Interviewer: What is the target, and where does the binder sit?

Designer: It is a rhodanese-related sulfurtransferase from Saccharomycetales, possibly a single domain of it. The site combines a largely hydrophobic helical surface with a neighbouring loop and several charged side chains. All structures and outcomes here are computed predictions, and none of these binders has been made or tested.

Interviewer: The target sequence is: MYREKKSYSVLTESPEAKLYTYEDVKKLATNPESHPETVLVDVREPIEFSEGHIPGAINLPFKTSPGALELNEDDFLESFGFEKPSRDKELVFYCLGGVRSTAAEELARTFGYNKRGNYVGSYEDWVANENKK

The starting minibinder, 77 residues long, is: PSPAEREKAAVHQLIAILVKIVNVVENPGDIKRALEKLADYKKQLESIRAANLGSPKVVSLADWEERFLSEEAAKIQ

A model of the two together, with the target as the first chain:
Amino acid sequence: MYREKKSYSVLTESPEAKLYTYEDVKKLATNPESHPETVLVDVREPIEFSEGHIPGAINLPFKTSPGALELNEDDFLESFGFEKPSRDKELVFYCLGGVRSTAAEELARTFGYNKRGNYVGSYEDWVANENKK
Amino acid sequence: PSPAEREKAAVHQLIAILVKIVNVVENPGDIKRALEKLADYKKQLESIRAANLGSPKVVSLADWEERFLSEEAAKIQ
């Protein structure tokens, strides 16, 4: 039996996002060299990001730049100052409380990012767990 | 409009509605329900991409937005 023929329906068959916990994200943040295939994406606004964020995250502000991942590589670099993640990477989204990250994950699916994660507890959960120390 | 222009317009409409959803929804449970109501629009976008022309049915963003916002407002009342 041959492989299934490629069709445009492949874009509609993307897996649902993987749900990340604090422990999952902590591993990414503390061992970035062990996870070069995964990018942690903070979709909060720049002010929120500058006041504190998960180590290693890039900032793609959902409310001011919701179409960031539609940009070609050159325009993305010009707009954000870092390289656009390649489409074979896993993008793990978080925000403050899980609403924006859930919307951002859906939008990334539309732009061809088929490997996606969502840390629904987001920065609120991160801070709560980090402060238990 | 060309098929590429139709796709771009449909994507920009999806972007706009998602931004409005996050401004109305206050918790993760509600965002999941809102995204489920987008299912018909997402299927429409997929049909545009698959066919490049002549979508089976186009649900305008304005019509969807009006329905969604009316339903959320009714829950508040």

How do they meet?

Designer: Mostly through the binder's first helix. Its Val11, Leu14, Ile15 and Leu18 cover target Pro66, Leu107, Thr110 and Phe111, while Val19, Val22 and Val25 extend the contact over target Phe62, Val99 and Arg100. Binder His12 and Asn23 hydrogen-bond to target Glu70 and Lys63, respectively.

Interviewer: What do Leu18Trp and Val19Phe do on that helix?

Designer: The variant ranks far lower than the parent sequence, meaning the best design so far. Leu18 rests on target Leu107, and Val19 on target Phe62 and Pro66. With both enlarged, no reliable binding arrangement emerges, perhaps because the rings lack room.

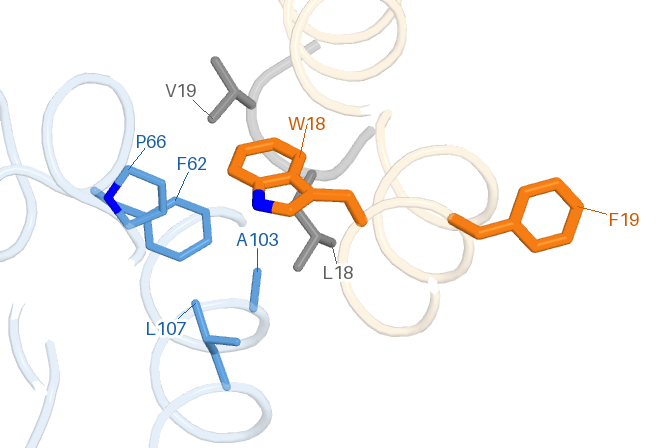
Leu18Trp and Val19Phe, with old side chains gray and new ones orange, beside target Phe62, Pro66, Ala103 and Leu107 in blue. Dashes in these pictures mark polar contacts in a single prediction; the text goes by what most predictions agree on, which may be fewer bonds.

Interviewer: And Leu14Phe with Leu18Glu?

Designer: The pair is predicted to be very harmful. Both leucines touch target Leu107, and without them the binder's placement becomes uncertain. Burying glutamate's charge is a plausible cost, though phenylalanine's bulk could also contribute.

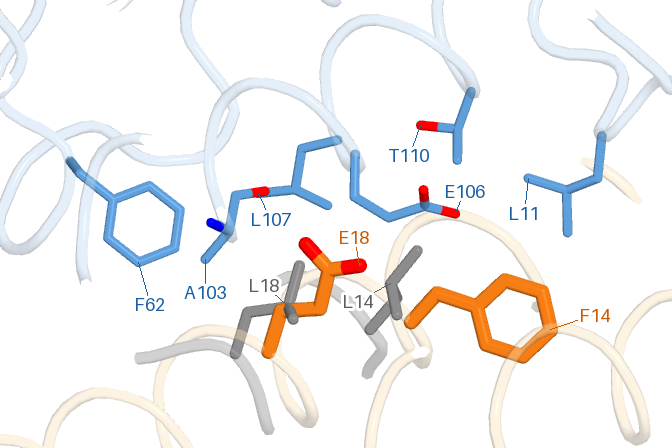
Leu14Phe and Leu18Glu near target Ala103, Glu106, Leu107 and Thr110.

Interviewer: What about Val11Ile, Asn23Asp and Ile31Ser?

Designer: The ranking hardly moves, so the parent sequence stays. Ile11 adds contacts with target Val10 and Thr110, but Asp23 loses the hydrogen bond to target Lys63, and Ser31, in the second helix, gives up packing against target Val99 and Thr102. The binder shifts and its Glu26 forms salt bridges with target Lys63 and Arg100, so gains may offset losses.

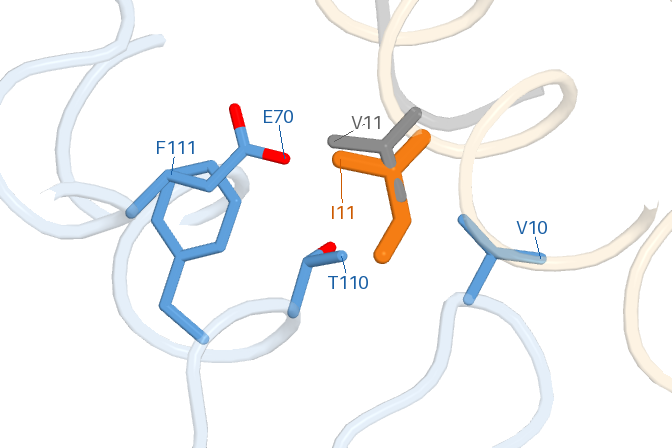
Val11Ile with target Val10, Glu70, Thr110 and Phe111.

Interviewer: How do Val22Phe, Lys42Arg and Asn52His fare?

Designer: The modelled interface deteriorates sharply, leaving no dependable placement. Of the original residues, only Val22 steadily touches the target, among its Phe62, Val99 and Arg100. Crowding there is a likely explanation, although that mutation is not isolated.

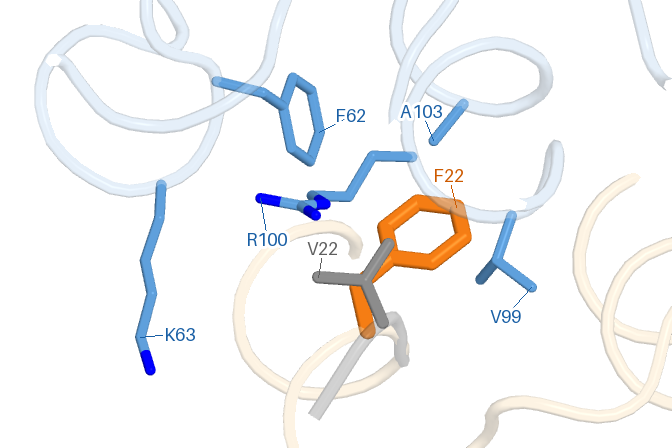
Val22Phe among target Phe62, Lys63, Val99 and Arg100.

Interviewer: What does Asn23Leu do alone?

Designer: It ranks lower. Leucine's side chain cannot replace asparagine's hydrogen bond to target Lys63, and the binder is no longer placed with confidence. This position seems to prefer a polar group.

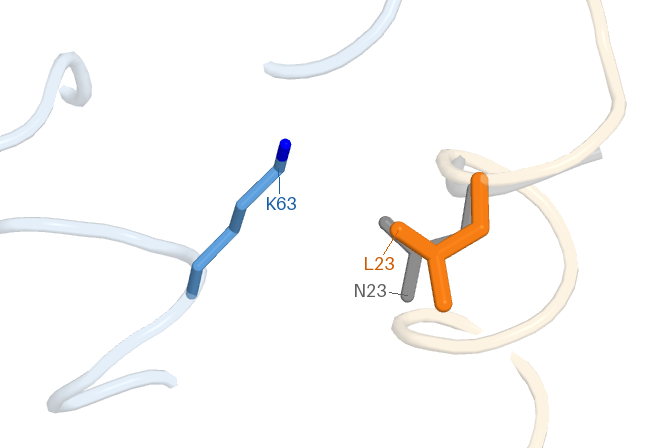
Asn23Leu beside target Lys63.

Interviewer: And Arg49Asn, in the second helix?

Designer: The modelled interface improves, and this variant becomes the parent sequence. Neither side chain holds a target contact, so the effect appears indirect. The binder shifts, letting its Glu26 pair with target Lys63 and Arg100 and lie against target Val99, while binder Pro28 and Ile31 lose some packing.

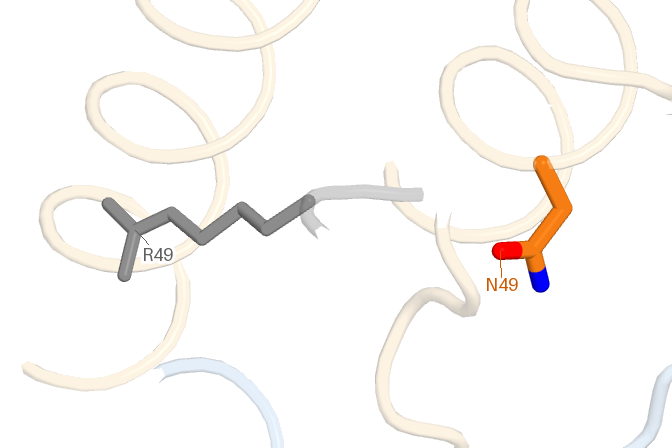
Arg49Asn, with the old binder laid onto the new pose and no target residue close enough to draw.

Interviewer: What happens with Ile15Thr and Ile48Thr?

Designer: The variant ranks higher, and both mutations carry forward. Thr15 keeps isoleucine's contacts with target Pro66 and Leu107 using a smaller, more polar side chain that still branches next to the backbone. Binder position 48 has no steady contact either way. The binder sits differently, but these contacts do not explain the gain.

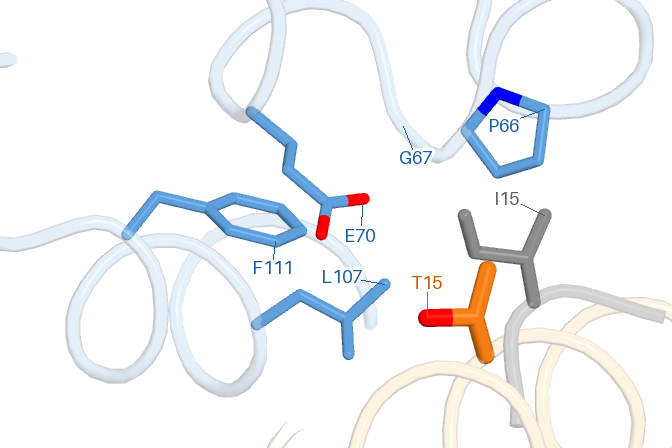
Ile15Thr near target Pro66, Glu70, Leu107 and Phe111.

Interviewer: How about Val11His?

Designer: It is predicted to be harmful. Histidine touches target Thr110 and Phe111 just as valine does, though binder Val22 loses contact with target Lys63. A polar ring may suit this patch less than a compact hydrocarbon does.

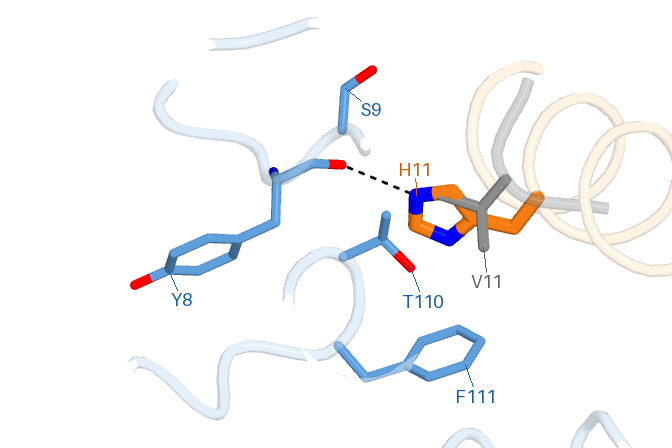
Val11His with target Tyr8, Ser9, Thr110 and Phe111.

Interviewer: And Thr15Asn?

Designer: The modelled interface deteriorates, although asparagine still meets target Pro66 and Leu107. It is more polar and lacks the branching shared by threonine and isoleucine, so it may fit that nonpolar surface less snugly.

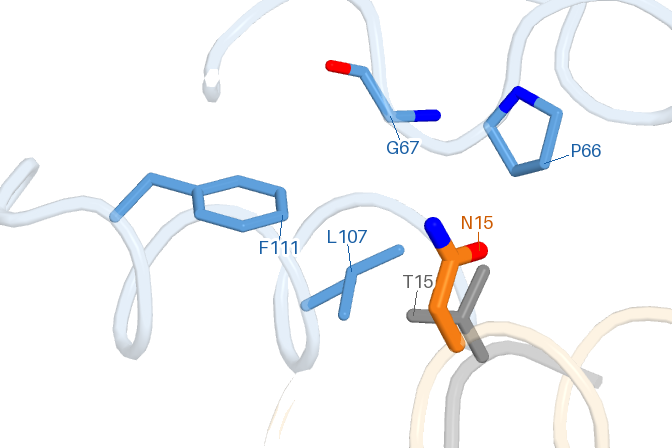
Thr15Asn near target Pro66, Gly67, Leu107 and Phe111.

Interviewer: What comes of Glu46Gln and Asn49Arg in the second helix, with Glu66Ile in the third?

Designer: This variant ranks far higher and becomes the parent sequence. Glu46 only grazes target Ser7 and Tyr8, and none of the new residues makes a steady contact. The binder shifts, its Asn23 and Glu26 gaining contacts with target Lys63 while its Val11, Leu14 and Val22 lose some packing. The more positive overall charge or altered helix packing might help, but no single mutation can take the credit.

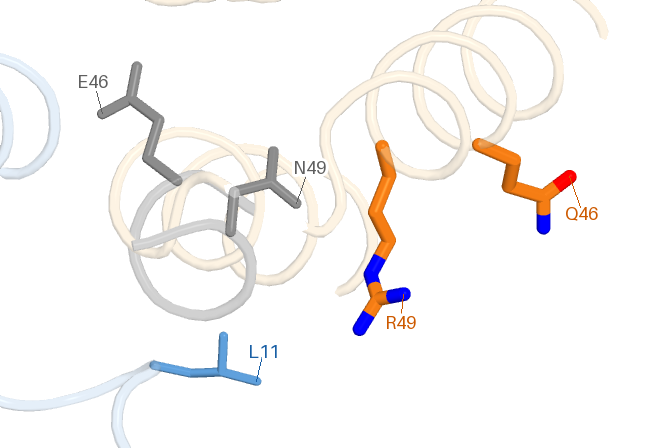
Glu46Gln and Asn49Arg near target Leu11, with the old binder laid onto the new pose.

Interviewer: What about Val22Asn and Ser60Gln?

Designer: Together they are predicted to be very harmful. Val22 spans target Phe62 and Val99, whereas asparagine keeps only the former. In the third helix, Gln60 loses serine's hydrogen bond to target Arg109, and elsewhere binder Asn23 loses its bond to target Lys63. An amide in a hydrophobic spot may unsettle its neighbours.

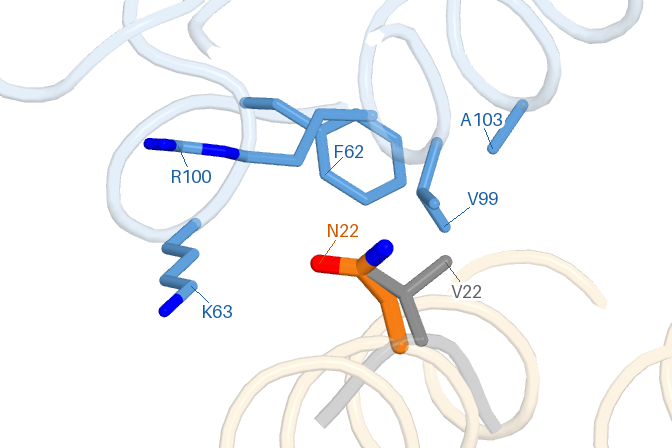
Val22Asn among target Phe62, Lys63, Val99 and Arg100.

Interviewer: How do Val19Gly, Asn23Ser and Glu26Pro compare?

Designer: They rank lower. Gly19 scarcely reaches target Phe62 and Pro66, Ser23 loses the hydrogen bond to target Lys63, and Pro26 gives up glutamate's salt bridges. Glycine and proline also tend to destabilize helices, so several causes are plausible.

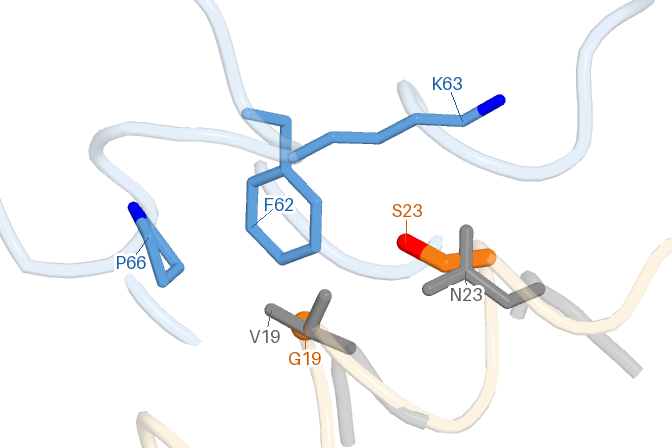
Val19Gly and Asn23Ser beside target Phe62, Lys63 and Pro66.

Interviewer: And Lys8Phe with Phe68Leu?

Designer: The modelled interface deteriorates badly, with no trustworthy arrangement. In the parent sequence, Lys8 merely brushes target Glu70, while Phe68 in the third helix leans on target Thr102. Losing that ring could matter, as could placing a hydrophobic one near the glutamate.

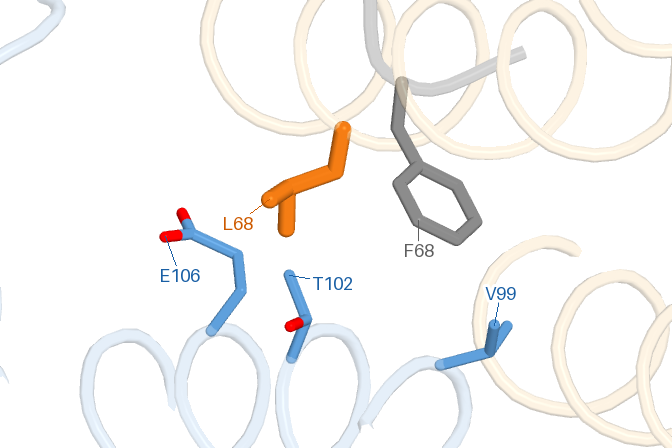
Phe68Leu near target Val99, Thr102 and Glu106, with the variant laid onto the parent sequence's pose.

Interviewer: What do Ala39Arg and Leu53Ile do?

Designer: They are predicted to be harmless, but bring no gain and are not kept. These positions, in the second helix and the following loop, make no lasting target contact before or after.

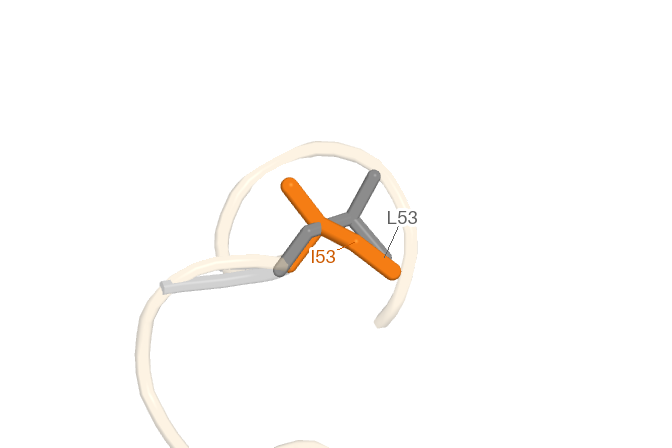
Leu53Ile, with no target residue close enough to draw.

Interviewer: What about Lys57Glu, Asp63Lys and Phe68Ser, all in the third helix?

Designer: The variant ranks far lower and cannot be placed reliably. Binder Lys57 had target Thr110 as its partner and binder Phe68 had target Thr102, while binder Asp63 had no steady one. Removing the ring is again a suspect, but so are the charge reversals.

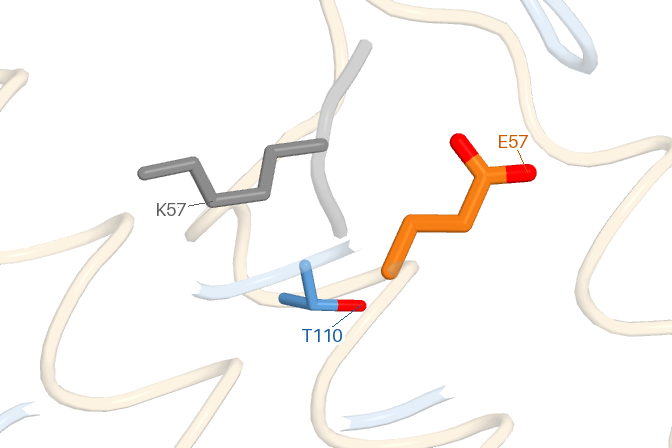
Lys57Glu beside target Thr110, with the variant laid onto the parent sequence's pose.

Interviewer: And Ser60Asn alone?

Designer: It ranks about level, and serine stays. Asparagine loses the hydrogen bond to target Arg109 and only skims target Glu106. That bond therefore looks dispensable, which points toward Val22Asn as the larger problem in its pairing with Ser60Gln.

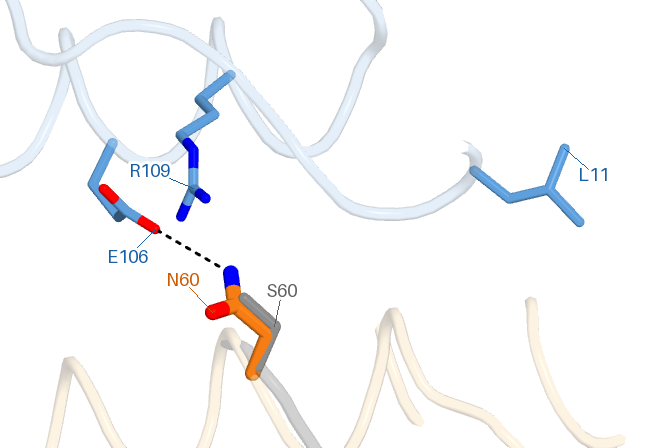
Ser60Asn with target Leu11, Glu106 and Arg109.

Interviewer: How does His12Arg fare?

Designer: It is predicted to be harmless and is not carried forward. Arginine replaces histidine's hydrogen bond to target Glu70 with a salt bridge and some packing. The cost of ordering a long, flexible side chain may cancel the added attraction.

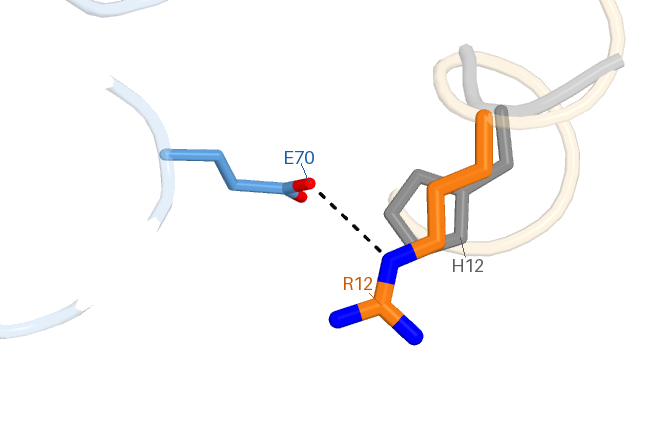
His12Arg beside target Glu70.

Interviewer: What happens with Leu18Phe, Glu26Leu and Arg49Ser?

Designer: The modelled interface deteriorates greatly. Phe18 retains contact with target Ala103 and Leu107, and Ser49 makes no steady contact. Leu26 still lies against target Val99 and Arg100 but cannot form salt bridges. The binder shifts, and its Asn23 loses target Lys63. Lost charge pairing and added bulk could both contribute.

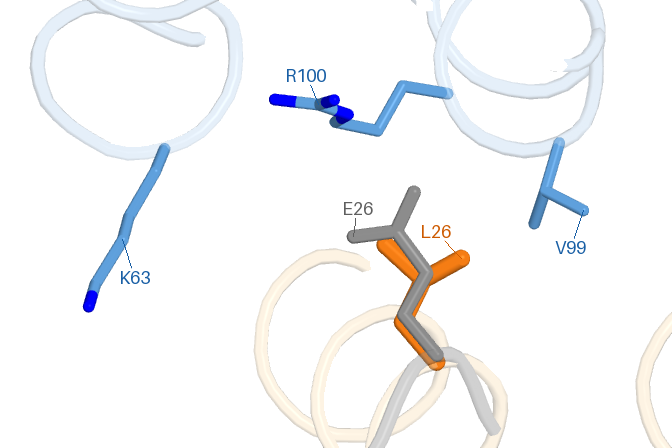
Glu26Leu with target Lys63, Val99 and Arg100.

Interviewer: And Val22Ala with Glu26Lys?

Designer: This pair ranks far lower, with no convincing placement. Alanine offers less surface to target Phe62 and Val99, and lysine brings a positive charge where glutamate paired with target Lys63 and Arg100. Weaker packing and repulsion are both reasonable explanations.

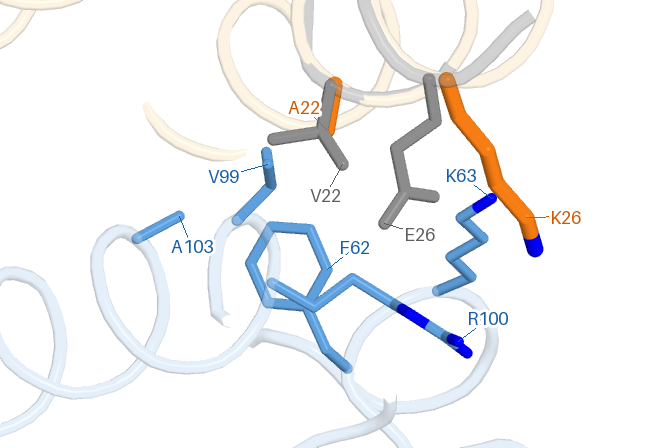
Val22Ala and Glu26Lys near target Phe62, Lys63, Val99 and Arg100, with the variant laid onto the parent sequence's pose.

Interviewer: Which design is best overall?

Designer: The one carrying Ile15Thr, Glu46Gln, Ile48Thr and Glu66Ile, with position 49 back to arginine. It ranks far higher than the start, and its interface is predicted with confidence. Its sequence is: PSPAEREKAAVHQLTAILVKIVNVVENPGDIKRALEKLADYKKQLQSTRAANLGSPKVVSLADWEIRFLSEEAAKIQ

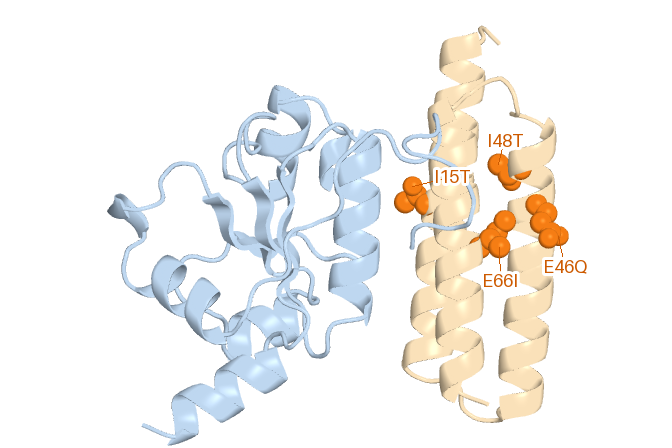
The final complex, with the target pale blue, the binder pale orange and side chains that differ from the start as orange spheres.

Interviewer: What does this target want from a binder?

Designer: The predictions favor modestly sized side chains along the binder's first helix: Val11 on target Phe111, Thr15 and Leu18 around target Leu107, Val19 on target Phe62 and Pro66, and Val22 between target Phe62 and Val99. They favor polar partners at either end, with histidine or arginine at binder position 12 facing target Glu70, Asn23 facing target Lys63, and an acidic Glu26 bridging target Lys63 and Arg100.

The third helix adds Leu61, Trp64 and Phe68 against the target helix from Thr102 to Leu107, though their individual contributions are not isolated. Positions outside the interface also deserve attention, since changes there accompany each improvement.

The predictions disfavor combinations that put bulky rings at binder positions 18, 19 or 22, shrink those residues or make them polar, remove Glu26's negative charge, or replace Phe68.